# Side-chain changes in a minibinder against a Bacteroidota response regulator

A tyrosine near the C-terminus stands out from a patch of leucines on our target, a response regulator transcription factor from Bacteroidota. A 72-residue minibinder is modelled against this surface. All the structures, and every shift in binding, come from computation rather than experiment.

Target: MNSKYHLLIVDENPYVADILIQTLKADFHITVANTGHDAARLLIQGNRFDCVLTELNLSVFSGLELTKLIRMSKLIFQTPIIVLSNAPDSNTRIECLEQGVDSYISKPFNPLEVKAKIHAILRRTAPAKEESPEQKSSHLPSEDKPSWQPKSRILSMLLRGYLVAQSA

Starting binder: NDDDDDDDDELILALRGMEKKQDKGEFPSDEEFNKVWKLAVRLSGKSISKSYFAGFLKWLGIPVPERFFFLQ

Structure prediction before any mutation:
Amino acid sequence: MNSKYHLLIVDENPYVADILIQTLKADFHITVANTGHDAARLLIQGNRFDCVLTELNLSVFSGLELTKLIRMSKLIFQTPIIVLSNAPDSNTRIECLEQGVDSYISKPFNPLEVKAKIHAILRRTAPAKEESPEQKSSHLPSEDKPSWQPKSRILSMLLRGYLVAQSA
Amino acid sequence: NDDDDDDDDELILALRGMEKKQDKGEFPSDEEFNKVWKLAVRLSGKSISKSYFAGFLKWLGIPVPERFFFLQ
């Protein structure tokens, strides 16, 4: 019983999404979110994706904010993330890498190159059956002194997105 | 000391539980709504009205009976 890997594609441009679907549908199950809001809903609703391809410039939640959302959740923090964008400045690229984006592809793109990069990332990041004593320790450096900060970073991000959506 | 990430997962699981009822065409009960609302107030550290929270849930795609939009 072969199961395909499941991709989330987040892009507000329907032509980009369609090109990616036509290129990738033979190899992958594909879900498309046309906004950052829809992508955030899918991630919160418990959909598990093996890789996320996202544009940076999205309404409500940017691709960087979606990256932060994924990395802040113990349930999905290891999900591979590829950014596909046509307007990268150095500060944004640096922040993407710091937030855990696995690969960056500039538009315009070759769809076959995108497909190859997805396969390469899944080959490198797919969990091997290795013995791992930490199971869920996350290996994050622990801080000794938490500050007076909001207890939930995900809730804070979602509430800010809601506030922004109301003002539109 | 507990990890704030465990609290985020608790919130996400609660929201998923409410969303699963949508797949069956059901609405969350008053008890479920209040439980998740109390969780959100605790985790945000903010005074969030029930009516505002109902709008937030609707925005996330969780159906909320109309009566919740009039709660305090």

That tyrosine is target Y162, and Y52, F56 and W59 of the binder's third helix gather around it. The binder's first helix lies against target I44, Q45 and L155, while its acidic N-terminal stretch meets target K74 and R153. Each design is made from, and compared with, the best so far, which we call the baseline.

1. F56Y, in the binder's third helix, ranks far lower than the starting design. The phenylalanine rests against target L155, L158, L159 and Y162, whereas the tyrosine version cannot be placed reliably on the target. The added hydroxyl probably finds neither room nor a polar partner in this greasy patch.

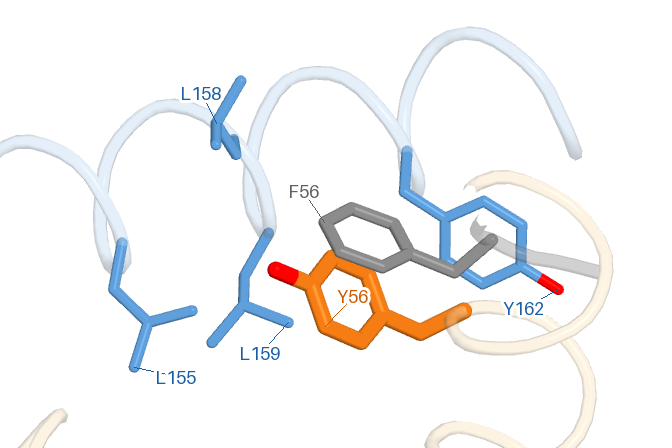
F56Y, with the old side chain in gray, the new one in orange, and target L155, L158, L159 and Y162 in blue. The close-ups each come from a single predicted structure, whose polar contacts are dashed; the text counts only contacts that most of the models share.

2. Combining S44R with F56D is expected to give a much weaker binder. S44, in the binder's second helix, shares target L155 with F56, and with both replaced no dependable binding arrangement emerges. Burying charges against leucines is a likely cost, though we cannot divide it between the changes.

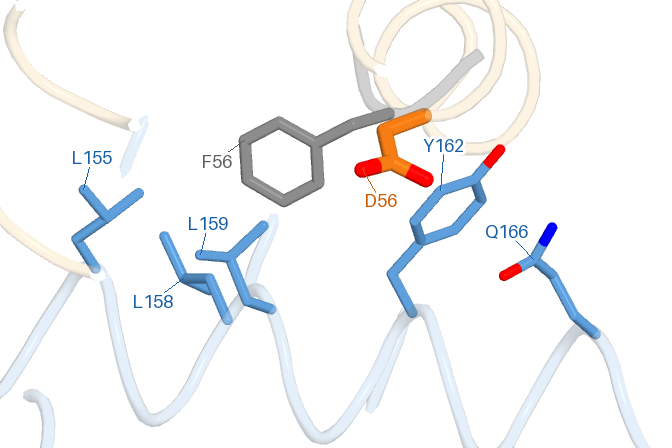
F56D laid onto the earlier pose, with target L155, L158, L159, Y162 and Q166.

3. With L60Y, at the end of the third helix, the design ranks far lower. The leucine's backbone hydrogen-bonds to target R41, and the variant has no convincing placement. Tyrosine offers the same backbone, so I suspect its bulk or its hydroxyl.

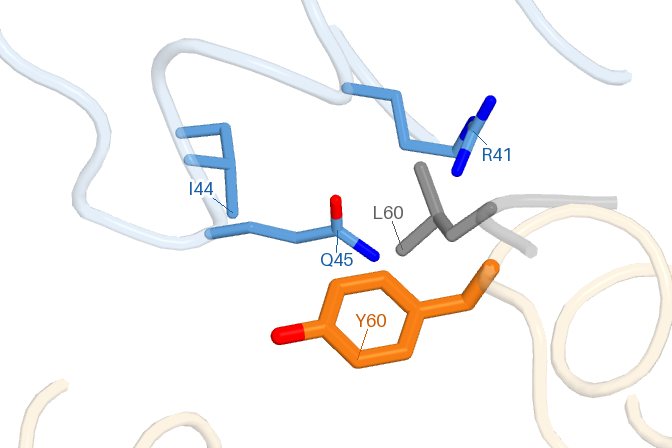
L60Y beside target R41, I44 and Q45.

4. E19M, in the first helix, ranks higher and becomes the baseline. Glutamate lies against target Q45, while methionine reaches target I44 as well, plausibly because a flexible nonpolar chain suits isoleucine better than a carboxylate does. Elsewhere, binder I12 picks up target I154, and the backbone of binder F56 loses its hydrogen bond to target Y162.

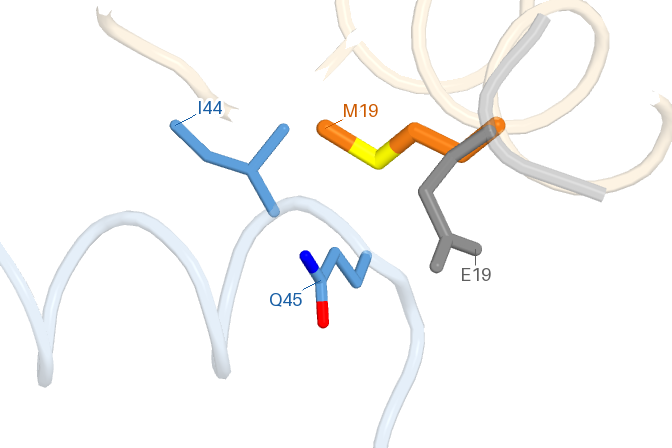
E19M with target I44 and Q45.

5. A much weaker binder is expected from L60A. Alanine could in principle keep the backbone hydrogen bond to target R41, yet the binder's position becomes uncertain. With both a smaller and a larger residue faring poorly, leucine's size and shape seem to matter.

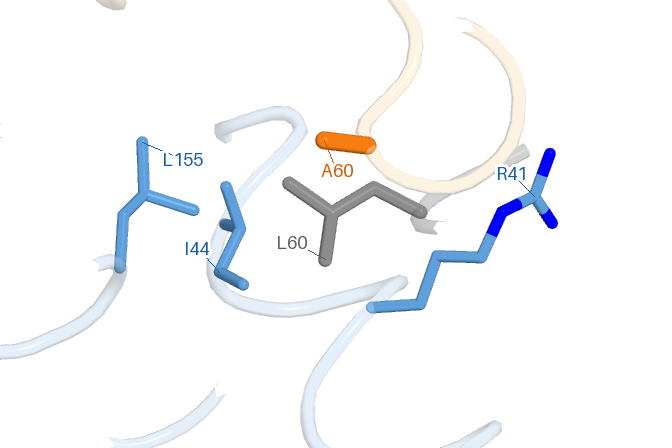
L60A with target R41, I44 and L155.

6. L11Q, in the first helix, ranks far below the baseline. Glutamine keeps leucine's contact with target L155 and adds hydrogen bonds to the backbone of target I154 and L155. However, binder D8 lets go of target S152, and binder D9 of target L75. The new bonds may not repay those losses and the cost of stripping water from an amide.

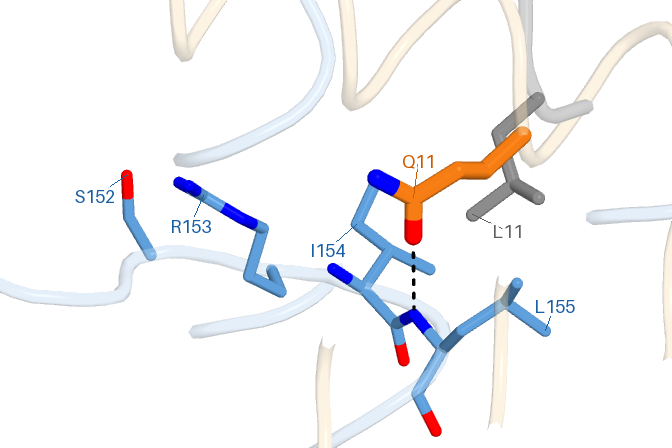
L11Q alongside target S152, R153, I154 and L155.

7. M19F together with Y52F ranks about level, and neither is kept. F19 touches target Q45 but gives up target I44, while F52 stays on target Y162 and trades the hydrogen bond to target Q166 for contact with L163. Binder L60 also loses its bond to target R41. The changes could each be neutral, or could cancel.

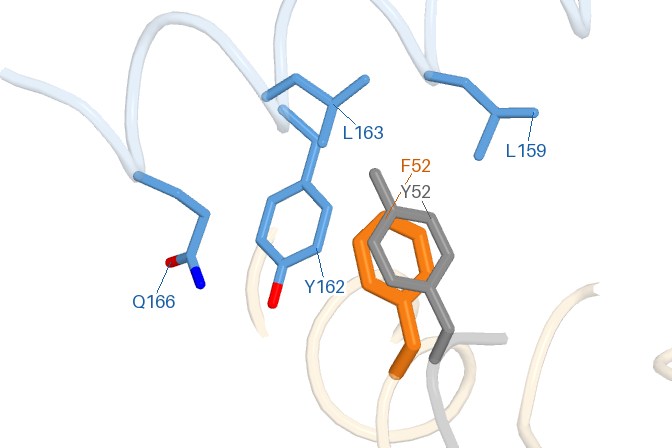
Y52F among target L159, Y162, L163 and Q166.

8. The W59Y design is expected to be a far weaker binder. This third-helix tryptophan hydrogen-bonds to target H37 and nestles among target H37, V60, F61, G161, Y162 and A165, bridging segments distant in sequence. Tyrosine yields no trustworthy complex, probably because its smaller ring cannot span that pocket.

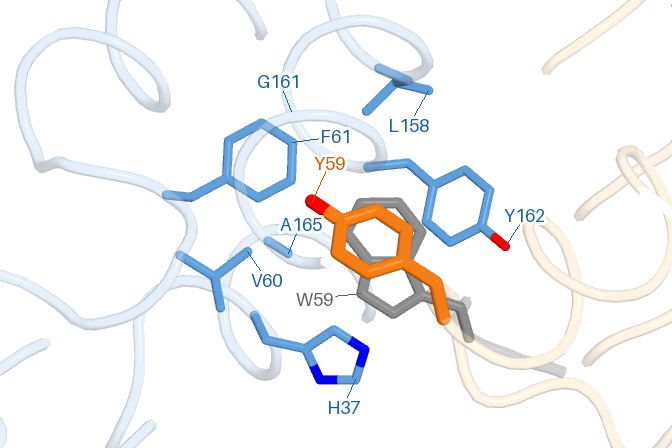
W59Y amid target H37, V60, F61, L158, G161, Y162 and A165.

9. G55W, a turn earlier on the same helix, ranks much lower. Glycine only grazes target Y162, and tryptophan does no more. The contacts do not explain the drop, although so large a ring might disturb the binder's own packing.

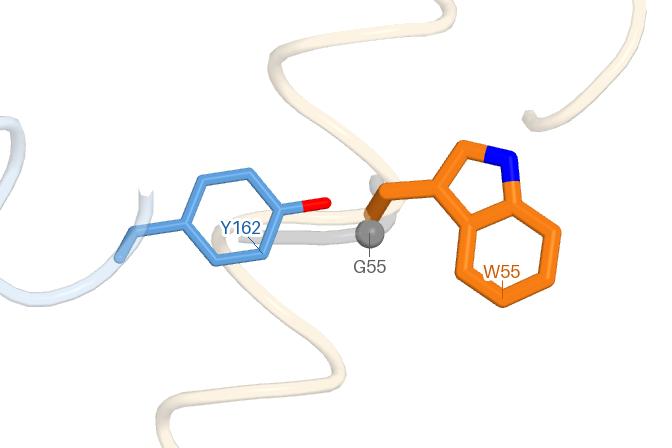
G55W near target Y162.

10. Pairing L15V with W59Y puts the design far lower in rank. In the baseline, L15 of the first helix leans on target I44 and W59 fills its pocket, but the variant finds no reliable seat. W59Y alone already does that much damage, so we learn only that valine does not rescue it.

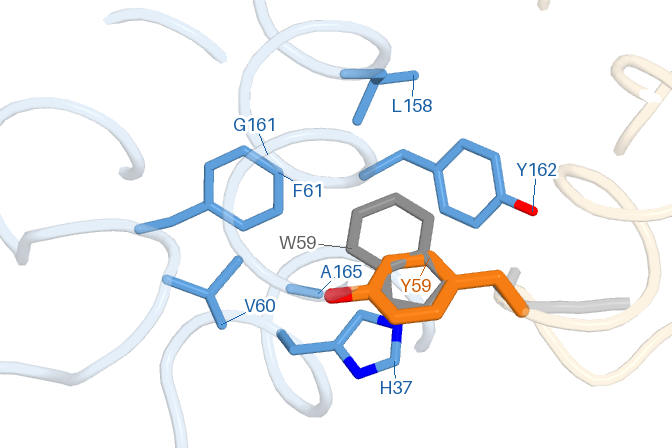
W59Y laid onto the earlier pose, with target residues including H37, V60, F61 and Y162.

11. L11I is expected to make a stronger binder, and it joins E19M in the baseline. Isoleucine sits against target L155 as leucine does, and binder D7 gains contact with target K151. Given the glutamine result, this position appears to prefer a nonpolar chain, though the contacts hardly show why the branching matters.

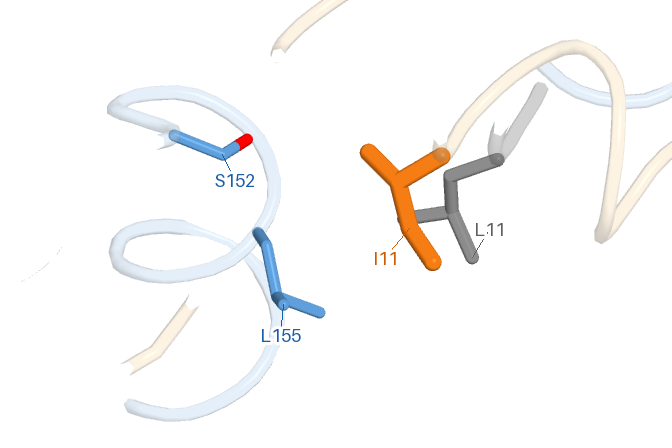
L11I with target S152 and L155.

12. I48Y, in the loop before the third helix, ranks lower. Either side chain contacts target L159, and the drop comes despite a new salt bridge from binder D4 to target K145. A compact aliphatic group may simply fit that leucine better.

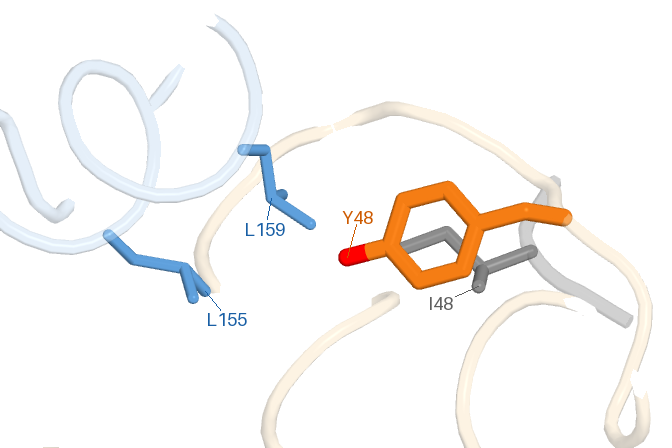
I48Y beside target L155 and L159.

13. D5W, in the N-terminal loop, leaves the ranking essentially unchanged and is not adopted. Aspartate just brushes target K74, whereas tryptophan spreads over target M72, S73, K74 and F77. Binder I12 meanwhile loses contact with target L75. Covering more surface from a presumably mobile tail seems to buy little.

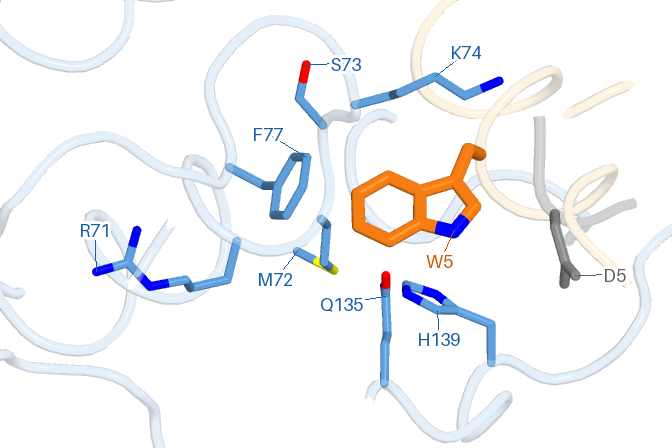
D5W with target residues including M72, S73, K74 and F77.

14. The design carrying D7S and M19A, at opposite ends of the first helix's contact face, ranks higher, and both enter the baseline. D7 lies against target K151, while S7 hydrogen-bonds to the backbone of target P150 and touches S152. Binder E10, R42 and L43 now engage target Q149, although L43 loses a backbone bond to target K151. A19 keeps target Q45 but no longer reaches I44. This design alone cannot assign the credit.

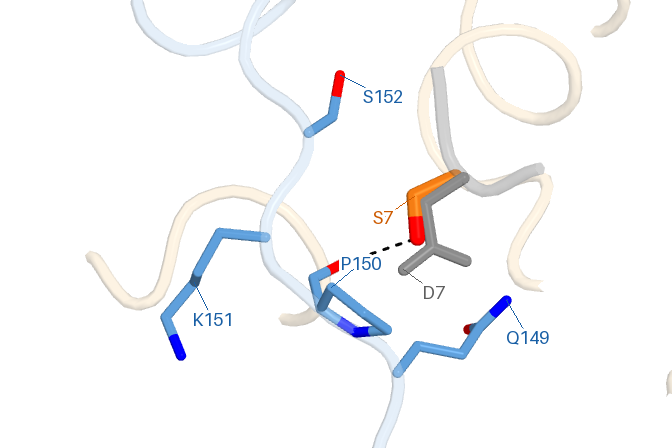
D7S with target Q149, P150, K151 and S152, the old binder laid onto the new pose.

15. The reversal S7D ranks lower. Aspartate returns to target K151, the hydrogen bond to target P150 goes, and binder E10, R42 and L43 all release target Q149. Since A19 stays, this isolates a benefit from serine, whose small polar side chain probably lets the target loop settle against the binder.

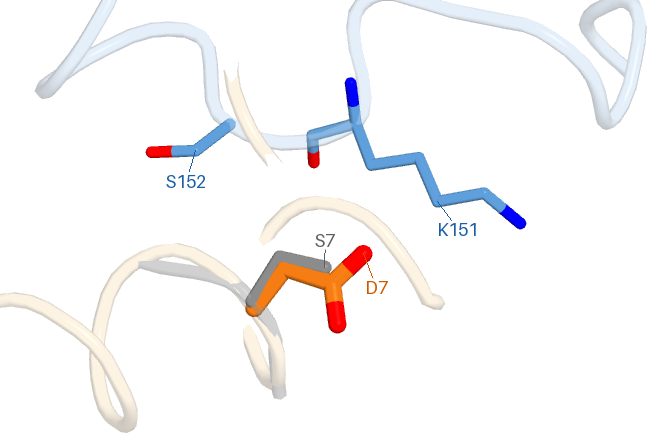
S7D with target K151 and S152, the old binder laid onto the new pose.

16. S7D combined with R67E is expected to be a weaker binder. The same contacts with target P150 and Q149 disappear, while binder D4 gains a salt bridge to target K145 and binder L43 regains its backbone bond to target K151. Position 67, in the fourth helix, makes no lasting target contact either way, so losing serine is the likelier cause.

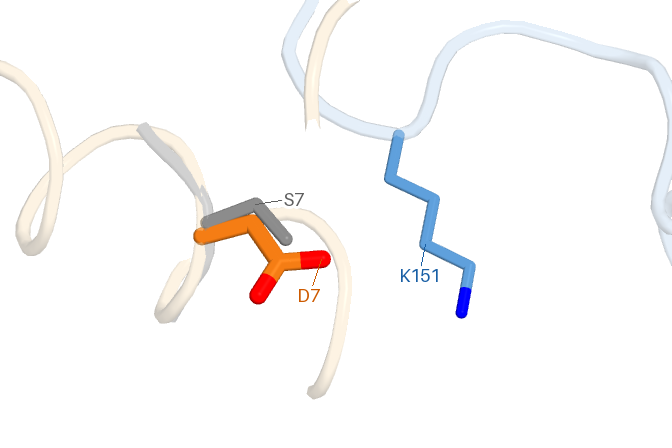
S7D beside target K151, the old binder laid onto the new pose.

17. D5L makes no appreciable difference to the rank, so aspartate stays. In this baseline D5 touches target P150, and leucine goes to target K74 instead. As with tryptophan, the tail appears to switch partners at little gain or cost.

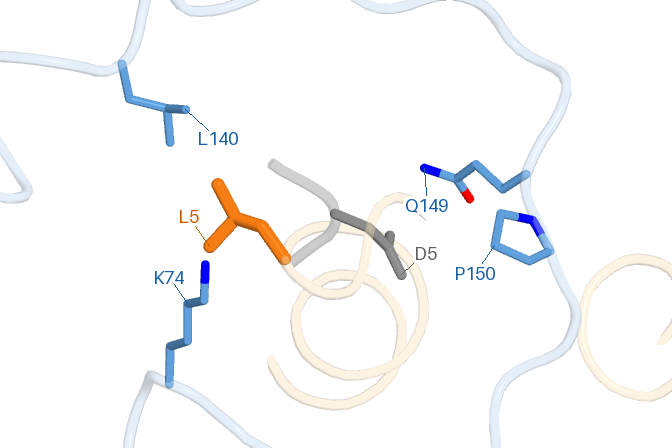
D5L with target K74, L140, Q149 and P150.

18. P63N, in the loop after the third helix, ranks on a par with the baseline and is left out. Neither residue holds a persistent contact with the target, which fits the indifference. A distant new contact between binder D3 and target P150 brings no evident benefit.

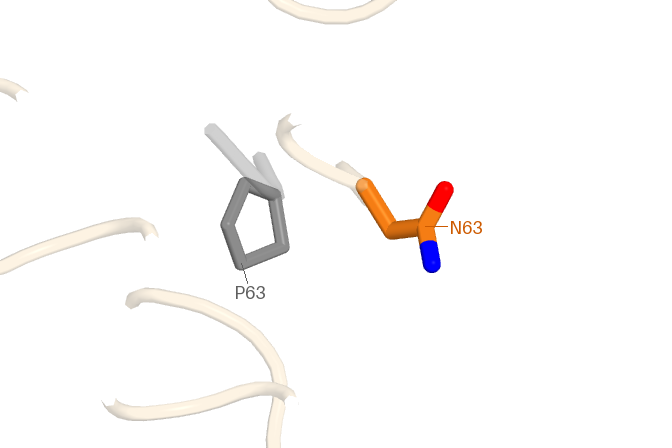
P63N, with no target residue near enough to draw.

19. With L13F and L60F together, the design ranks lower. F13, in the first helix, keeps leucine's contact with target L75. F60 retains the backbone hydrogen bond, which in this baseline goes to target Q45, and adds packing against target A40, R41, I44 and L158. But binder F56 loses target L155, and binder W59 loses a hydrogen bond to target H37. The ring at 60 may crowd its neighbours, though a cost from L13F cannot be excluded.

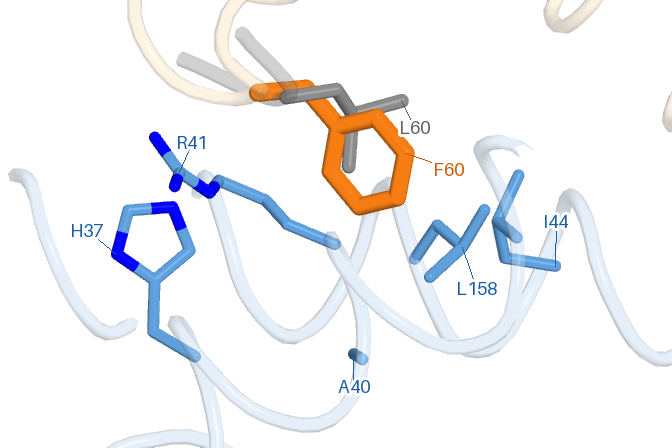
L60F among target H37, A40, R41, I44 and L158.

The best overall is design 14, which differs from the start by D7S, L11I and E19A. It ranks far higher than the starting design, and its interface is predicted with confidence.

Final binder: NDDDDDSDDEIILALRGMAKKQDKGEFPSDEEFNKVWKLAVRLSGKSISKSYFAGFLKWLGIPVPERFFFLQ

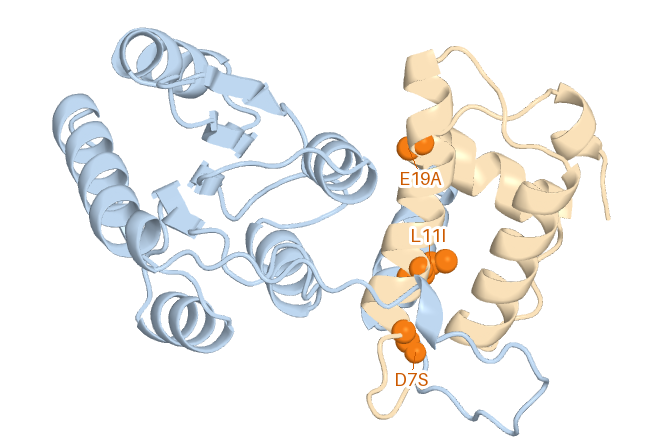
The final complex, with the target in pale blue, the binder in pale orange, and side chains that differ from the start as orange spheres.

Against this target, the predictions favor an aromatic core on the binder's third helix: phenylalanine at 56 against target L155, L158, L159 and Y162, and tryptophan at 59 between target H37 and Y162. Around it they prefer leucine at binder position 60, glycine at 55, and isoleucines at 11 and 48, facing target L155 and L159 respectively. At the polar edge they favor serine over aspartate at 7, which joins binder D8, E10, R42 and L43 in holding the target stretch from Q149 to I154. At binder position 19 methionine is preferred to glutamate, and alanine serves in the best design, though its own effect is never isolated.

Binder positions 5 and 63 tolerate the changes tried without gaining from them. What the predictions discourage is placing polar or charged groups against the target's leucine patch, shrinking the tryptophan, or adding bulk beside the aromatic core, even when the new side chain makes more contacts of its own.